# Binder design against a Streptomyces chorismate mutase

The target is chorismate mutase from Streptomyces, possibly a single domain of it: MSAALDVAAPVTQAPQPVPASAGEQEVRARLAELDGQIITMVLRRAELARYDQSSRRLSGLPASELAWENAVLGRYADALGRQGADIGRALLTLSRLPPPYPSAGRGPSRAE

The starting design is a 63-residue minibinder: SVNLSEEEREVLREFGRLPERSPSAREGRAWYLRRAREQGLSDQETAELLVVFARIYLRAAAQ

Here is the predicted structure of the unmutated complex.
Amino acid sequence: MSAALDVAAPVTQAPQPVPASAGEQEVRARLAELDGQIITMVLRRAELARYDQSSRRLSGLPASELAWENAVLGRYADALGRQGADIGRALLTLSRLPPPYPSAGRGPSRAE
Amino acid sequence: SVNLSEEEREVLREFGRLPERSPSAREGRAWYLRRAREQGLSDQETAELLVVFARIYLRAAAQ
Repeated sequence: MSAALDVAAPVTQAPQPVPASAGEQEVRARLAELDGQIITMVLRRAELARYDQSSRRLSGLPASELAWENAVLGRYADALGRQGADIGRALLTLSRLPPPYPSAGRGPSRAE
Repeated sequence: SVNLSEEEREVLREFGRLPERSPSAREGRAWYLRRAREQGLSDQETAELLVVFARIYLRAAAQ
């Protein structure tokens, strides 16, 4: 999968979007407000999800399980339809703890 | 090999037809199989959970 994104944008000011009407400007402002609320909830969910994964790992449990992830996906798909499953998948990806690495003397000796 | 009921096999067959018409379903399946590998699931566990995943996508696609 290619991750090479070109971000060498000029420093000069980019053109601003121009709303078609005052009514469109109002709708766009309300959408931006909702987007801010959605982003806040996503970040809160991610923080709690990572806390749960850390806590589970400390208790000797898998940090996250596909059975639980399926429940999350089902919740989003049932509420939002086809794109809901995609949204749920993105939220799970965004909030995943990385796997533990064998760098502090615990990893390679896992085979005991 | 895995042990699934005929209904479960039909679910997976129907889900397999989605990627040709749904890039989202293709990406979802690839993501799911990667997650199963990362968790060290057996083929049987992976198949059983994939049936659940497939039903979610098929149900959502019918909406």

Every structure and binding outcome here is computed, and none is measured.

## R35P and R59Q

What happens when the binder takes R35P in helix 2 and R59Q in helix 3? Predicted binding is greatly reduced. In the parent sequence, the best design so far, R35 forms a salt bridge with target E69, and R59 with target D78. The swaps remove both charges, and proline probably distorts its helix. The model cannot place this design reliably.

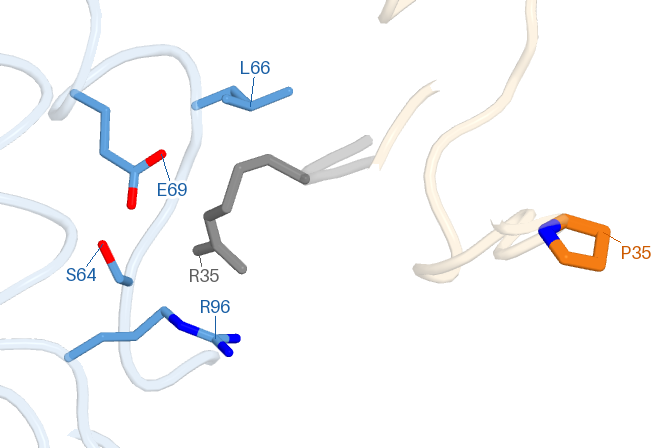
R35P overlaid on the parent pose near target L66, E69 and R96, with the old side chain gray, the new one orange and target residues blue. Dashes in these pictures mark polar contacts in a single prediction; the text follows the consensus of the predictions, so the two can differ.

## L41F

Can the binder's loop use a larger hydrophobic residue, through L41F? The modelled interaction gets weaker. L41 rests against target L66, where a rigid ring may fit less well, though the new pose is too uncertain to tell.

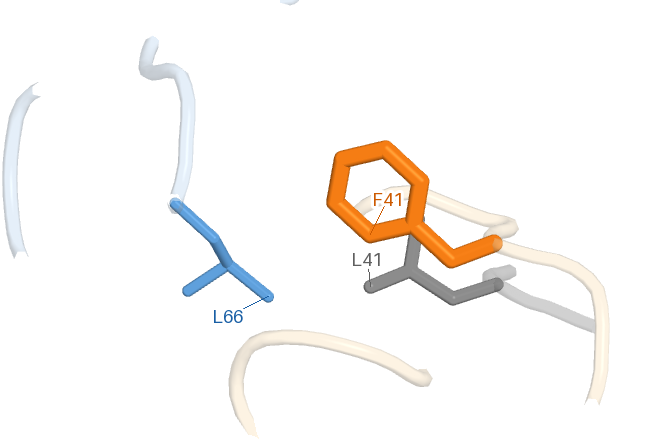
L41F beside target L66.

## S22D, Y32V and F53T

How does the binder fare with S22D in a loop, Y32V in helix 2 and F53T in helix 3? Predicted binding is improved. Where S22 had no lasting contact, D22 forms a salt bridge with target R82. V32 still meets target L66 but gives up the tyrosine's hydrogen bond to target N70. T53 now bonds to N70, leaving behind the phenylalanine's contact with target L73.

Binder W31 also reaches target L66 and E69, while losing its hydrogen bond to T93. No single swap can take the credit, and all three enter the parent sequence.

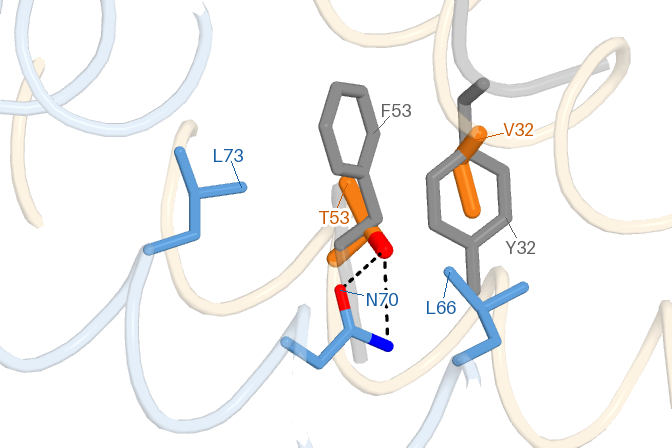
F53T and Y32V with target L66, N70 and L73.

## D22Q

Will a neutral amide serve in that binder loop, as D22Q? The predicted loss is large, and no dependable pose emerges. Glutamine can form hydrogen bonds but cannot replace the salt bridge to target R82, which suggests that the negative charge matters.

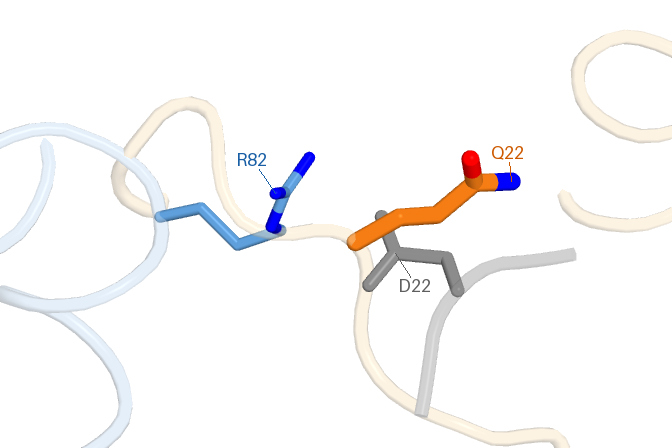
D22Q overlaid on the parent pose near target R82.

## W31N and T53S

What follows from shrinking two binder side chains with W31N and T53S? The pair is predicted to destabilize the complex. W31 spreads across target L66, E69, R89 and L92, far more surface than asparagine can cover. Serine retains a hydroxyl, but the uncertain pose leaves open whether it still bonds to target N70.

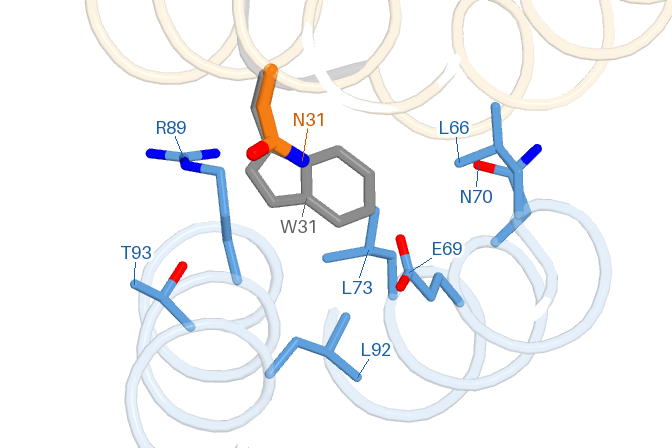
W31N among target L66, E69, R89 and L92.

## Y57K and R59S

Does the binder's helix 3 accept Y57K with R59S? By the model, this design is much less likely to bind, and its placement is unclear. Y57 lies against target L73 and A85 and hydrogen-bonds to R89. Lysine replaces that ring with a positive charge that R89 may repel, while S59 cannot form the salt bridge to target D78.

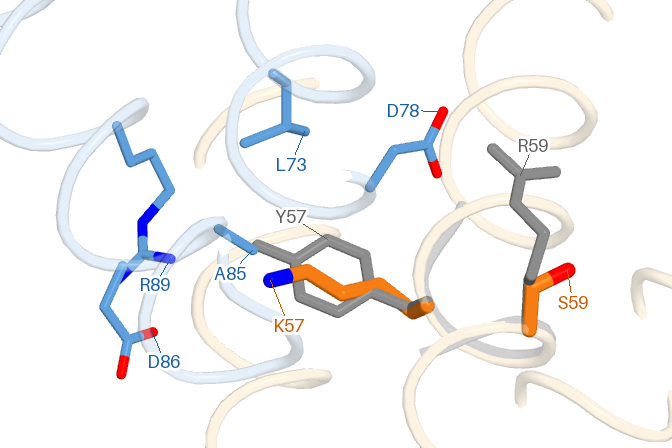
Y57K and R59S overlaid on the parent pose near target L73, D78, A85 and R89.

## R35Q

What does R35Q do alone in the binder's helix 2? Predicted binding is reduced. R35 has mixed surroundings, attracted by target E69 but close to the like charge of target R96. Glutamine removes both effects, and without a trustworthy pose the cause remains uncertain.

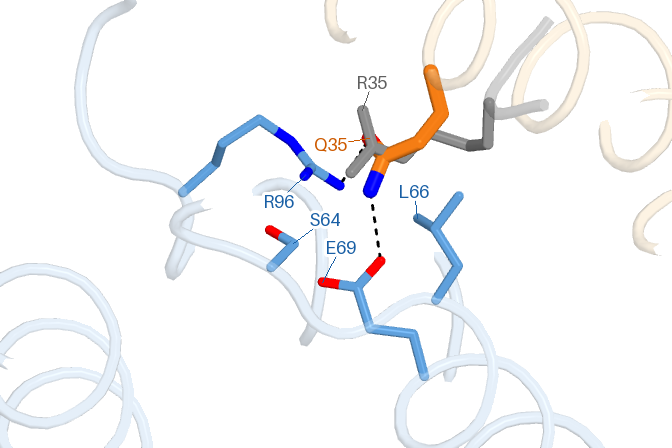
R35Q near target L66, E69 and R96.

## Y57S and Q63E

How about Y57S, with Q63E at the binder's tip? The modelled interaction gets much weaker, and the pose is unresolved. Q63 only grazes target G81, whereas Y57 engages target L73, A85 and R89. Losing the ring is the likelier cause, although the swaps are not separated.

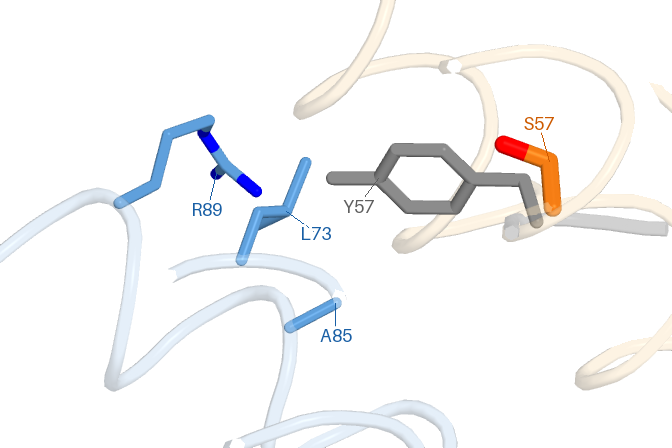
Y57S overlaid on the parent pose near target L73, A85 and R89.

## Q39A and Y57R

What if the binder combines Q39A in helix 2 with Y57R? The result is a large predicted loss, with no reliable placement. Q39 hydrogen-bonds to the target backbone at S64 and L66, which alanine's methyl group cannot do. Arginine at binder position 57 again trades the ring for a positive charge near target R89.

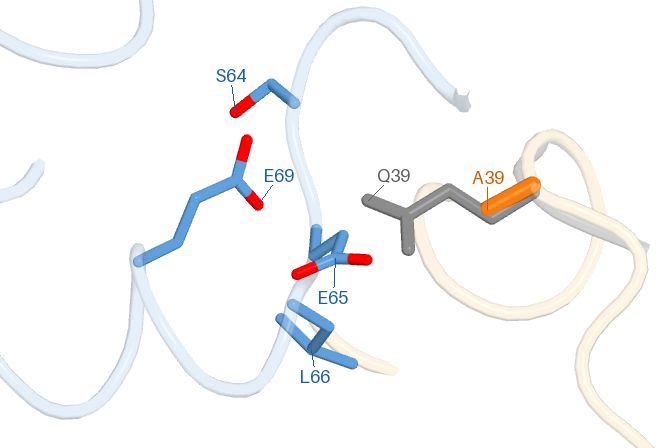
Q39A overlaid on the parent pose near target S64, E65 and L66.

## R35H and E38D

Can shorter side chains, R35H and E38D, work along the binder's helix 2? The modelled interaction gets weaker. The parent's R35 pairs with target E69, and its E38 with target R96. Histidine is mostly neutral and aspartate has less reach, so both salt bridges may suffer, but the pose is too doubtful to confirm it.

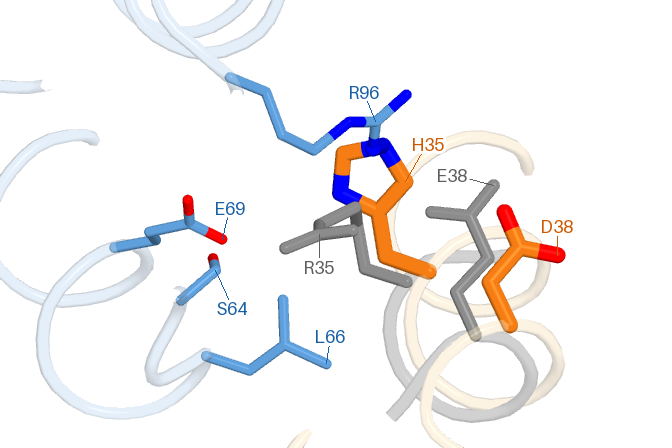
R35H and E38D near target E69 and R96.

## L41F alongside D22, V32 and T53

Does L41F behave differently in the current parent sequence? Predicted binding is again reduced. This time the pose is clear, and F41 touches target L66 as leucine did. However, binder W31 and V32 lose L66, and E38 loses its salt bridge to target R96. The ring seems to unsettle its neighbours, at a cost that new contacts from binder W31 and R35 do not repay.

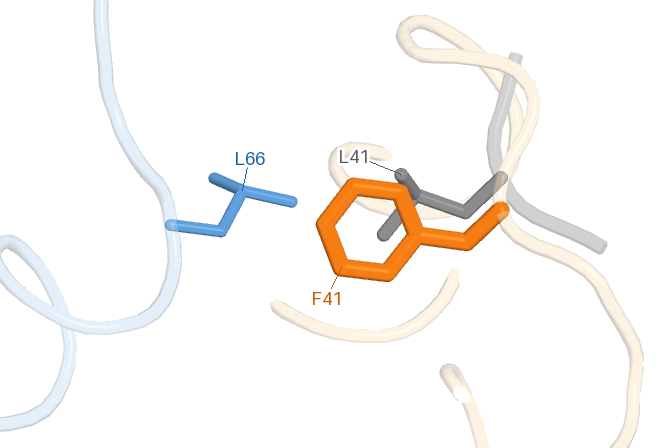
L41F against target L66.

## L41Y, V52E and Y57R

What comes of giving the binder L41Y, V52E and Y57R together? The model finds it less likely to bind and cannot settle its position. Tyrosine adds bulk by target L66, glutamate puts a charge where V52 meets target N70, and arginine removes the ring beside target L73. Any of these could contribute.

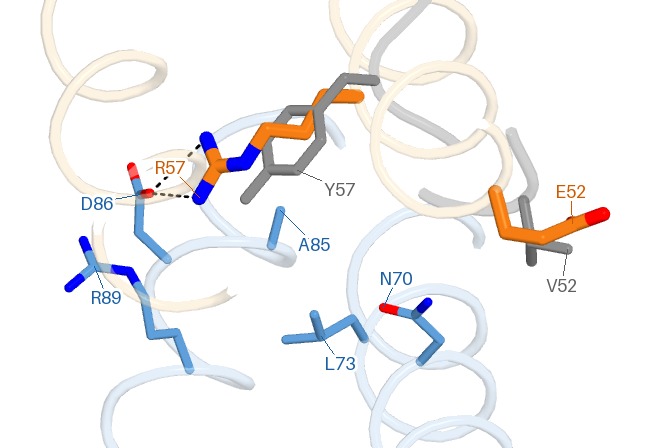
Y57R and V52E near target N70, L73, A85 and R89.

## G28A, L49V and I56K

How does the binder respond to G28A in helix 2, plus L49V and I56K in helix 3? The trio is predicted to destabilize the complex severely, leaving no convincing pose. G28 just brushes target R89, L49 covers target L66 and A67, and I56 nestles against target L73 and G74. Lysine plausibly suits that last nonpolar patch poorly, though the other swaps may share the blame.

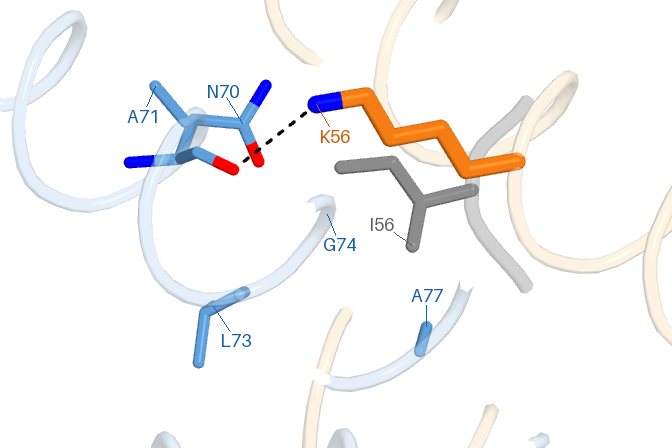
I56K near target N70, L73 and G74.

## R35S and Q39Y

What about R35S with Q39Y in the binder's helix 2? The modelled interaction gets stronger, and the pose shifts. S35 gives up the salt bridge to target E69, but touches L66 and hydrogen-bonds to R96, where arginine brought a like charge. Y39 exchanges glutamine's backbone bonds for hydrogen bonds to the target's Q53 and R57, and its ring lies among target P62, E65, L66, R96 and P99.

The small serine may make room for the ring, but neither swap is tried alone. Both join the parent sequence.

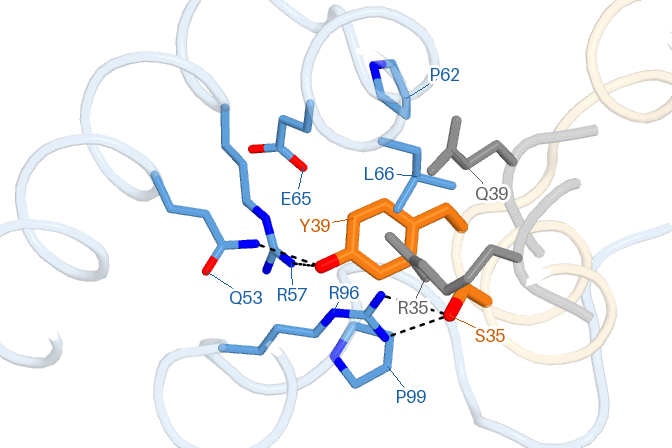
Q39Y and R35S with target Q53, R57, P62, E65, L66 and R96.

## W31Q and L41E

Can the binder turn two hydrophobic residues polar, with W31Q and L41E? Predicted binding falls sharply, and the model offers no firm pose. W31 now contacts target R89, L92, T93 and R96, while L41 covers target P62, A63 and L66. A smaller amide and a charged carboxylate probably shield these surfaces poorly.

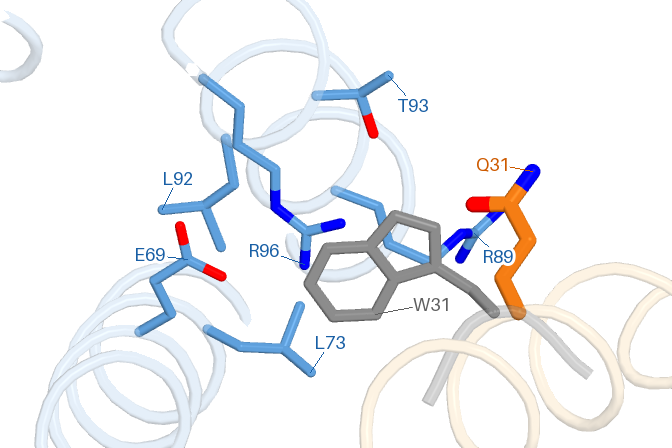
W31Q overlaid on the parent pose near target R89, L92, T93 and R96.

## S35G, R37A and L49F

Where do the binder swaps S35G, R37A and L49F lead? They bring a large predicted loss. G35 loses the hydrogen bond to target R96, and glycine may loosen the helix. A37 drops only a faint contact with target S103. F49 meets target A63, L66 and A67 and retains the backbone bond to N70, but binder Y57 loses its bond to target R89. These changes do not clearly explain so steep a fall.

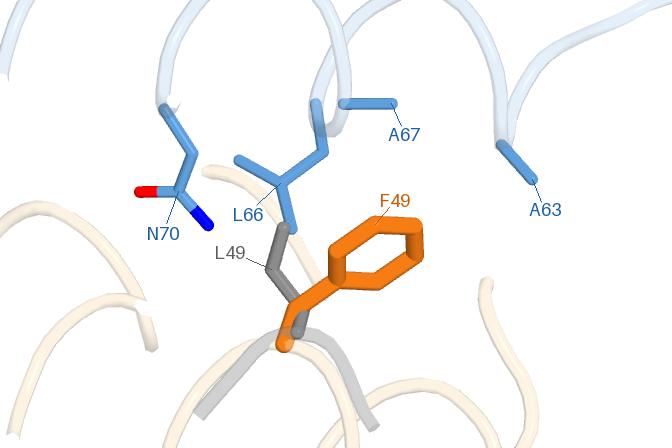
L49F near target A63, L66, A67 and N70.

## L49Q

What does a polar side chain do at that helix 3 position, with L49Q alone? The swap is predicted to stabilize the complex. Like leucine, Q49 touches target L66 and bonds to N70 through its backbone. It also meets A67 and adds a side-chain hydrogen bond to N70, a likely source of the gain. Binder W31 shifts from target T93 and R96 toward L66, E69 and L73. The swap is kept.

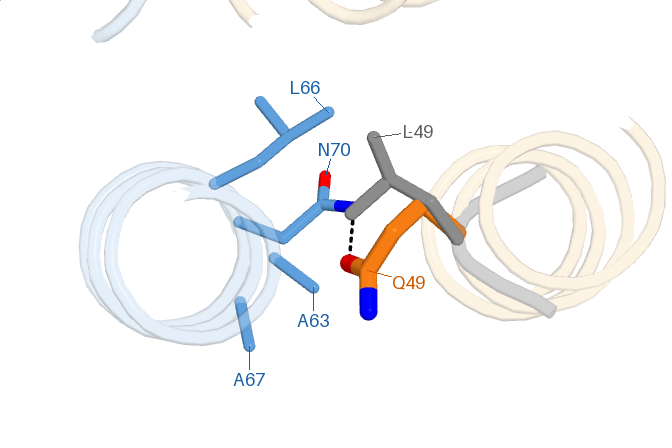
L49Q with target L66, A67 and N70.

## What this target wants

The best design carries S22D, Y32V, R35S, Q39Y, L49Q and F53T, with a confidently modelled interface and predicted binding far above the start: SVNLSEEEREVLREFGRLPERDPSAREGRAWVLRSAREYGLSDQETAEQLVVTARIYLRAAAQ

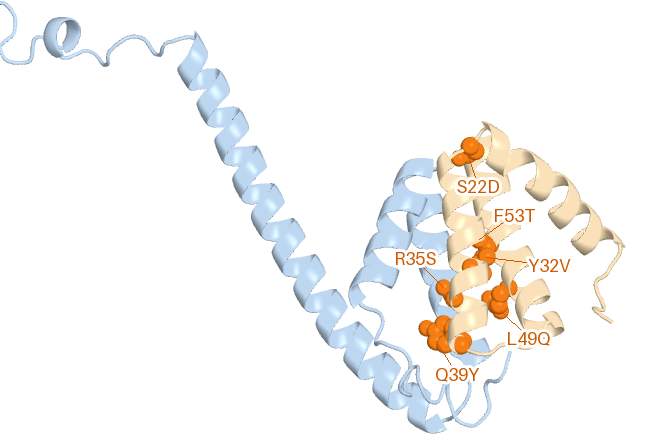
The final complex, with the target pale blue, the binder pale orange and side chains changed from the start as orange spheres.

The predictions favor hydrophobic cover for the target's L66, L73 and L92, supplied by binder W31, L41, I56 and Y57. Position 41 does better with leucine than with phenylalanine. Near target R96 and E65, they favor a small S35 paired with an aromatic Y39.

The favored polar contacts are specific. Binder Q49 and T53 hydrogen-bond to target N70, and binder S24 to target D86. Binder D22, E38 and R59 form salt bridges with target R82, R96 and D78, respectively, although only D22 is tested alone.

The predictions argue against neutralizing binder D22 or enlarging L41. Mostly from combined swaps, they also discourage shrinking W31, replacing Y57, putting charges at 41 or 56, and placing proline or glycine at 35.